The target is a bacterial toxin of the RelE/ParE family, from a type II toxin-antitoxin system in Pseudomonadota. The site combines its N-terminal segment with the faces of two helices, which offer both hydrophobic and charged side chains.

Target sequence: MIGFTARAARQLQDLRQHFEYLERNEALKGLITAIGEAIEIIETQPGNGHPFPRPYPQLARAGRLWVKAGRYWVGYRLSRPPVIVAVFYDQADIPGHL

Starting nanobody, numbered sequentially along the chain: QVQLVESGGGVVQTGDSLMLSCTVSGHSLSRLTMGWFRQTPRKQREFVAAILASGIVPIYGNSVKGRFTVSRDNAKNMVYLRMNSLKPEDTAVYFCAVLLKPNYISIHPEDYDYWGQGTQVTVSS

Folding the sequences together gives this model.
Amino acid sequence: MIGFTARAARQLQDLRQHFEYLERNEALKGLITAIGEAIEIIETQPGNGHPFPRPYPQLARAGRLWVKAGRYWVGYRLSRPPVIVAVFYDQADIPGHL
Amino acid sequence: QVQLVESGGGVVQTGDSLMLSCTVSGHSLSRLTMGWFRQTPRKQREFVAAILASGIVPIYGNSVKGRFTVSRDNAKNMVYLRMNSLKPEDTAVYFCAVLLKPNYISIHPEDYDYWGQGTQVTVSS
């Protein structure tokens, strides 16, 4: 079982709607695939995440791990159950709102 | 108290499409995470698809990515599974399931709270 914060859920919705609006079907497929892969990794190996998304080491925080899947970084808290707190596109400008 | 009824199963040919429906009663769908699982006689239930109560991004099992689409209609309290490019390997009993935690999702069938009776899908060569 994995939870989502309201912010992470909204980030996913915004990405999906953006790709749908622009008719970017391959990007939408890539998003769906990446999130499914991240969930599987987190549910099966929750301790194996990265301490920060590699392009942005300043995002390192205690108790937070990251999975790279496709072109996305998925940030989660290592709780019981784990909770996804952020979803970023790999080449996106990641704000310091973490 | 939550009741789930699947429909739309049947016998089809390789390459065909089929749409399954799941009708939910006893709770508003807007508060439920929905999952689809499938089972063959020799195996445990396999994760097929799920979608959060917020309806944001569907999640798919590796064997069905790009072929299956999960969706929900909260006004009708219904969830759908559209299955395209069906293969003999897709032959199974398909179940819908609910998780009473609206911001939680799982690929594991043991985490889901209520289950439908299942509908048979058979894909001939």

The nanobody's CDR2 loop lies against the helices, near target Leu12, Arg16 and Ile32, while CDR3 runs alongside target Met1 to Phe4. Each candidate is compared with the parent sequence, the best design so far. All structures and changes in binding described here are computed predictions, with no measurement behind them.

## Candidate 1: positions 57 and 106

Val57→Phe with Ser106→Tyr is predicted to be severely damaging. In the parent, Val57 touches target Leu12, Arg16 and Ile32, while Ser106 meets target Met1 and hydrogen-bonds to Glu43. The candidate has no reliable pose. Either ring might crowd the interface, but their effects cannot be separated.

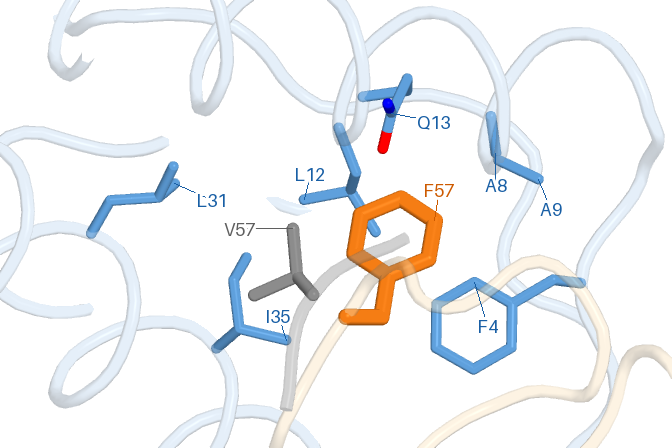
Val57→Phe, laid onto the parent's pose near target Phe4, Leu12 and Ile35, with the old side chain gray, the new one orange and target residues blue. Dashes in these pictures mark polar contacts in a single prediction; the text follows the consensus of the predictions, so the two can differ.

## Candidate 2: position 58

Pro58→Ile is predicted to be advantageous, and joins the parent sequence. Proline rests against target Ile32, which isoleucine only grazes, so the explanation may lie with its neighbours. Binder Val57 trades target Leu12 for Phe4 and Ile35, binder Ile56 exchanges a backbone hydrogen bond to target Arg16 for packing, and binder Tyr60 leaves Ile32. Removing proline's backbone constraint may let CDR2 settle differently.

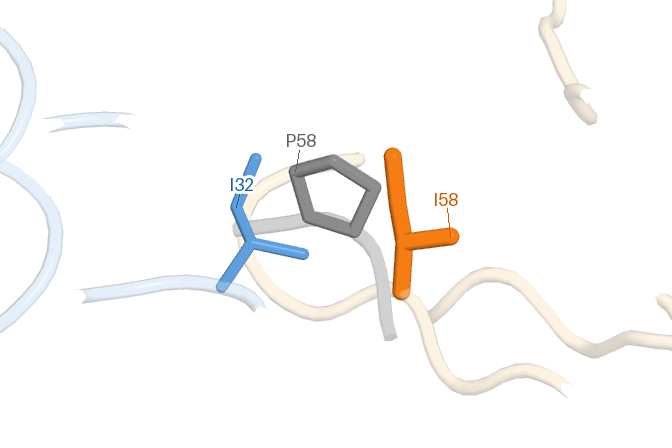
Pro58→Ile beside target Ile32.

## Candidate 3: position 106

For Ser106→Asn, the prediction is severely damaging. Serine sits against target Met1, whereas asparagine yields no dependable pose. Even a modest increase in size may fit poorly here.

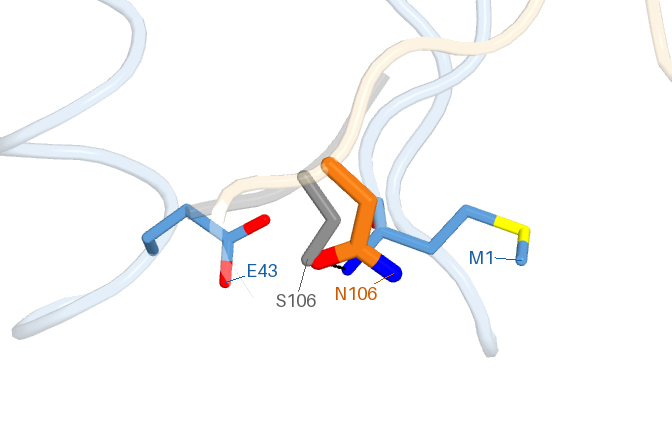
Ser106→Asn with target Met1 and Glu43.

## Candidate 4: positions 56 and 107

Together, Ile56→Val and Ile107→Arg are predicted to be advantageous, and both are carried forward. The shorter valine keeps target Leu12 but gives up Gln13 and Arg16. Arginine preserves isoleucine's contact with target Glu43 and adds a salt bridge, while binder Asn62 loses a hydrogen bond to target Glu40. A positive charge suits this acidic patch, but neither replacement can be credited alone.

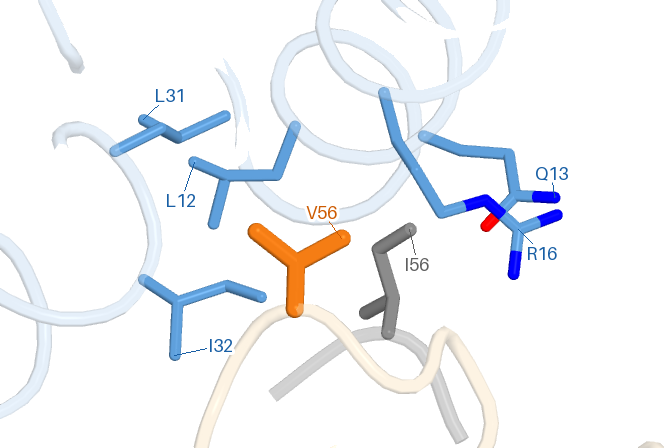
Ile56→Val among target Leu12, Gln13, Arg16, Leu31 and Ile32.

## Candidate 5: position 57

Val57→Ile is predicted to be tolerated. Isoleucine retains valine's contacts with target Phe4 and Ile35 and also reaches Leu12. This hydrophobic patch apparently accepts an extra carbon without rewarding it, so the parent keeps valine.

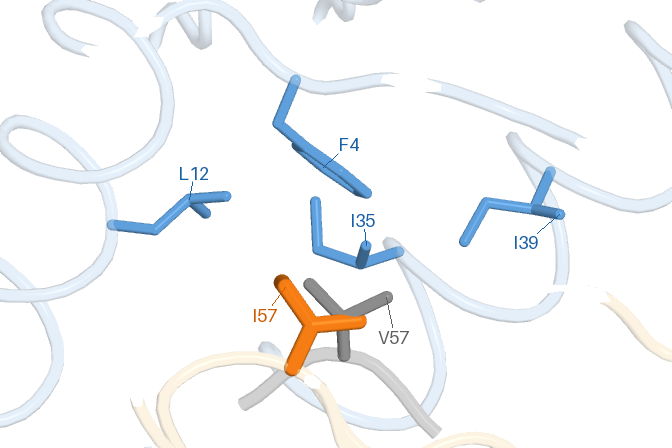
Val57→Ile with target Phe4, Leu12, Ile35 and Ile39.

## Candidate 6: position 107

The replacement Arg107→Ser is predicted to be tolerated. The salt bridge to target Glu43 disappears and serine only brushes that residue. The bridge therefore seems to contribute little, perhaps because pairing charges barely repays the cost of removing their water. Arginine stays.

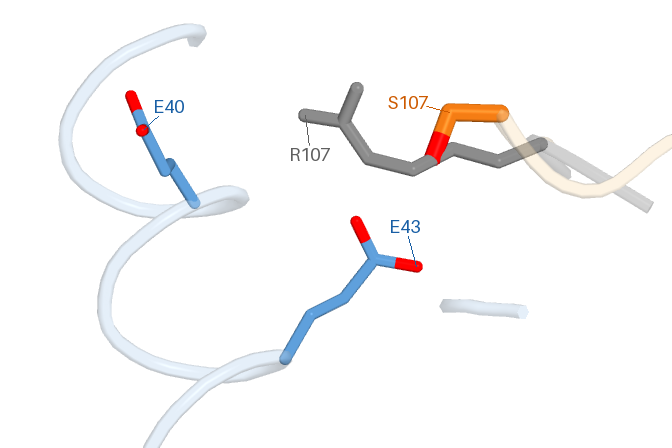
Arg107→Ser near target Glu40 and Glu43.

## Candidate 7: position 106

Ser106→Gln is predicted to be damaging, and is dropped. Glutamine touches target Met1 just as serine does, so the contacts do not explain the loss. The longer side chain may be harder to accommodate.

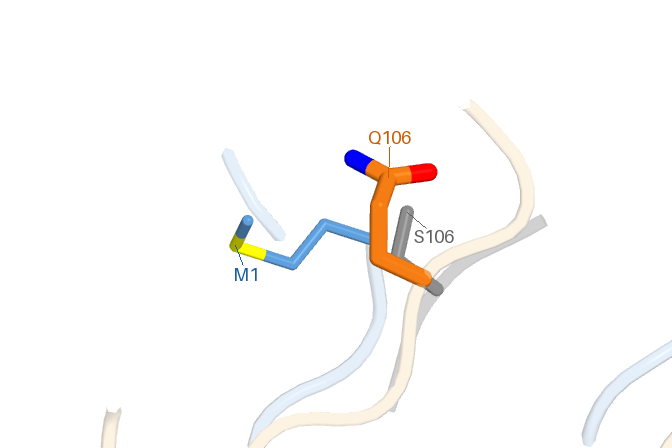
Ser106→Gln against target Met1.

## Candidate 8: position 106

With Ser106→Arg, the predicted effect is severely damaging. Position 106 still meets target Met1, but binder Asp111 no longer does. The long, charged side chain may disturb the way CDR3 fits around the target's N-terminus.

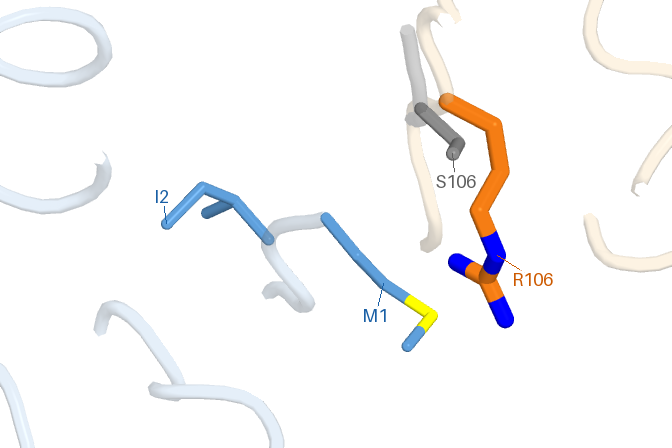
Ser106→Arg with target Met1 and Ile2.

## Candidate 9: position 106

Ser106→Trp is predicted to be severely damaging. Where serine nestles against target Met1, tryptophan leaves no trustworthy pose. Amide, charged and aromatic replacements all fare worse than serine, suggesting limited room. Size is not the whole story, since asparagine does worse than the longer glutamine.

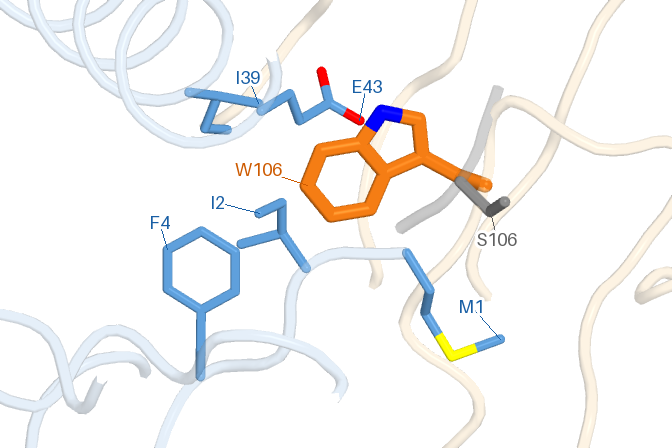
Ser106→Trp, laid onto the parent's pose near target Met1, Ile2, Phe4, Ile39 and Glu43.

## Candidate 10: position 105

The prediction for Ile105→His is severely damaging. The main-chain hydrogen bond with target Ile2 survives, and the only contact lost is between binder Tyr104 and target Pro81. That hardly explains so large an effect. Possibly a polar ring suits the largely hydrophobic surroundings less well than isoleucine.

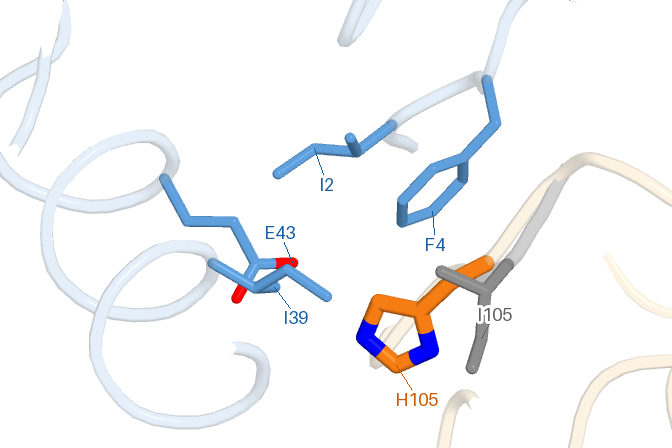
Ile105→His near target Ile2, Phe4, Ile39 and Glu43.

## Candidate 11: positions 52 and 57

Combining Leu52→Phe with Val57→Ile is predicted to be tolerated. Phenylalanine keeps leucine's contact with target Phe4 and adds Ala9, while isoleucine again adds target Leu12. More hydrophobic contact brings no predicted gain, and neither replacement is adopted.

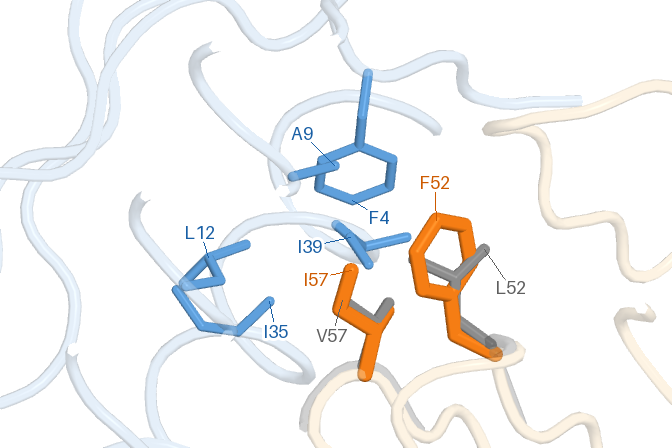
Val57→Ile and Leu52→Phe with target Phe4, Ala9, Leu12, Ile35 and Ile39.

## Candidate 12: position 54

Ser54→Asn is predicted to be advantageous, and enters the parent sequence. Serine has no lasting contact with the target. Asparagine hydrogen-bonds to the backbone of target Ala9 and lies against Gln13, while its own backbone bonds to target Arg16. The amide seems to have the reach and polarity to anchor CDR2 on this helix.

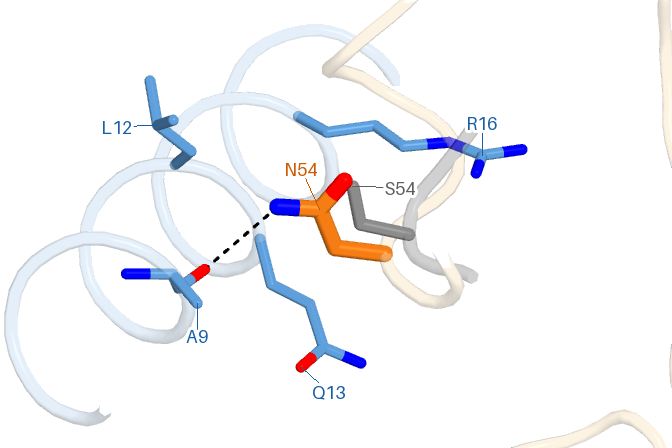
Ser54→Asn beside target Ala9, Leu12, Gln13 and Arg16.

## Candidate 13: position 56

Val56→His is predicted to be damaging. In the current parent, valine touches target Leu12, Arg16 and Leu31; histidine leaves both leucines and meets Gln13 and Arg16. Binder Asn54 loses its Gln13 contact and Arg16 bond, and binder Val57 loses target Ile35. A new hydrogen bond from binder Arg107 to the backbone of target Gly36 apparently cannot offset this looser CDR2 fit. Valine stays.

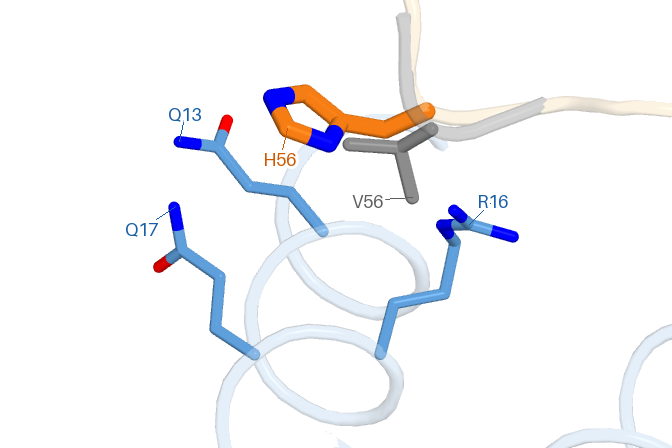
Val56→His near target Gln13, Arg16 and Gln17, with the parent laid onto the candidate's pose.

## Candidate 14: positions 55 and 59

The pair Gly55→Arg and Ile59→Glu is predicted to be severely damaging. In the parent, Gly55 skims target Arg16 and Ile32, and Ile59 leans on target Ile39. No convincing pose emerges for the candidate. Arginine could repel target Arg16, and glutamate replaces a hydrophobic contact with an acid near target Glu40 and Glu43. Either or both may be responsible.

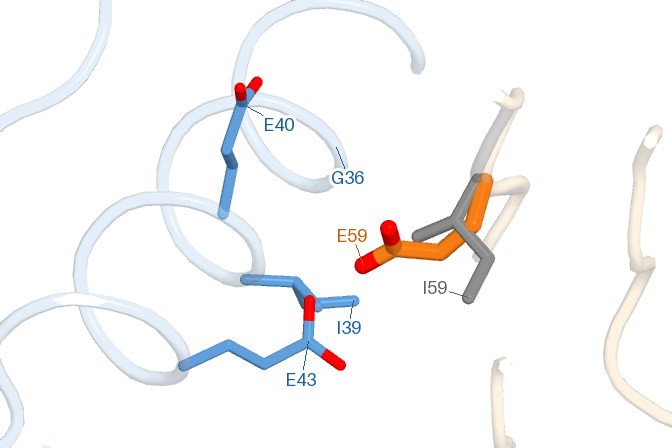
Ile59→Glu, laid onto the parent's pose near target Gly36, Ile39, Glu40 and Glu43.

## Candidate 15: positions 52 and 105

Leu52→Phe with Ile105→Tyr is predicted to be severely damaging. Position 52 still touches target Phe4. Tyrosine keeps the main-chain bond to target Ile2, adds packing with Ile2, Ile39 and Glu43, and hydrogen-bonds to Glu43. Yet binder Asn54 loses its bond to target Ala9 and its contact with Gln13. The histidine result casts suspicion on a ring at 105, but Phe52 was tolerated only before Asn54 arrived, so the cause remains uncertain.

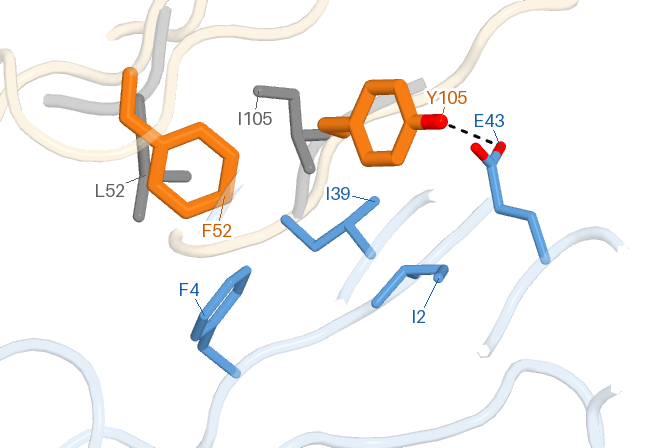
Ile105→Tyr and Leu52→Phe with target Ile2, Phe4, Ile39 and Glu43.

## Candidate 16: position 104

Tyr104→His is predicted to be tolerated. The smaller ring still covers target Met1, Ile2 and Gly3 but loses Pro81, suggesting that this last contact is dispensable. The parent keeps tyrosine.

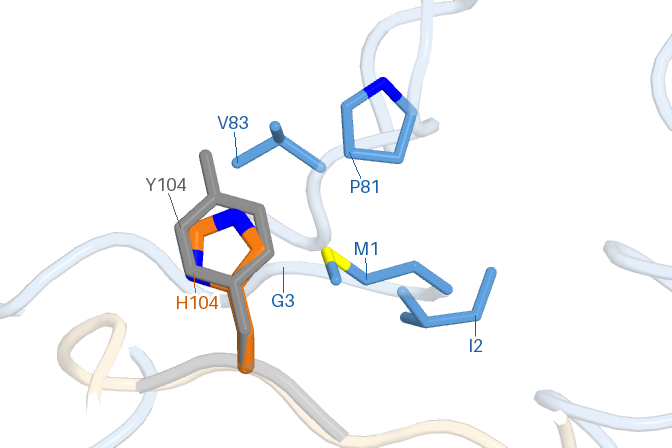
Tyr104→His with target Met1, Ile2, Gly3, Pro81 and Val83.

## What this target wants

The best design carries Ser54→Asn, Ile56→Val, Pro58→Ile and Ile107→Arg. It is predicted to bind far better than the starting nanobody, with a confidently modelled interface.

Final sequence: QVQLVESGGGVVQTGDSLMLSCTVSGHSLSRLTMGWFRQTPRKQREFVAAILANGVVIIYGNSVKGRFTVSRDNAKNMVYLRMNSLKPEDTAVYFCAVLLKPNYISRHPEDYDYWGQGTQVTVSS

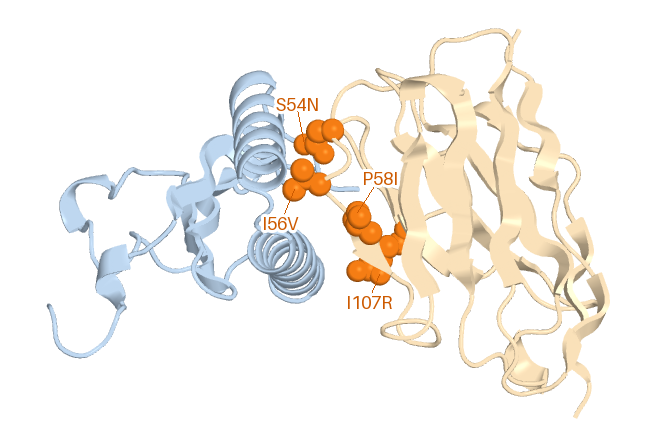
The whole final complex, with the target pale blue, the binder pale orange and the side chains that differ from the start as orange spheres.

In CDR2, the predictions favor asparagine at 54 for hydrogen bonding to the first helix, and isoleucine over proline at 58. Aliphatic side chains cover the hydrophobic surface: binder Val56 meets target Leu12 and Leu31, valine or isoleucine at 57 meets target Phe4 and Ile35, and binder Ile59 meets target Ile39.

In CDR3, binder Asn103 and Ile105 pair through their backbones with target Phe4 and Ile2. The predictions favor keeping isoleucine at 105 and the small serine at 106, while either tyrosine or histidine serves at 104. Arginine at 107 complements target Glu43, although serine does about as well.

The predictions argue against larger side chains at 106, histidine at 56 or 105, and the combinations of Arg55 with Glu59 and Phe52 with Tyr105. Extra contacts alone do not ensure better predicted binding, so each should be weighed against what is lost elsewhere in the interface.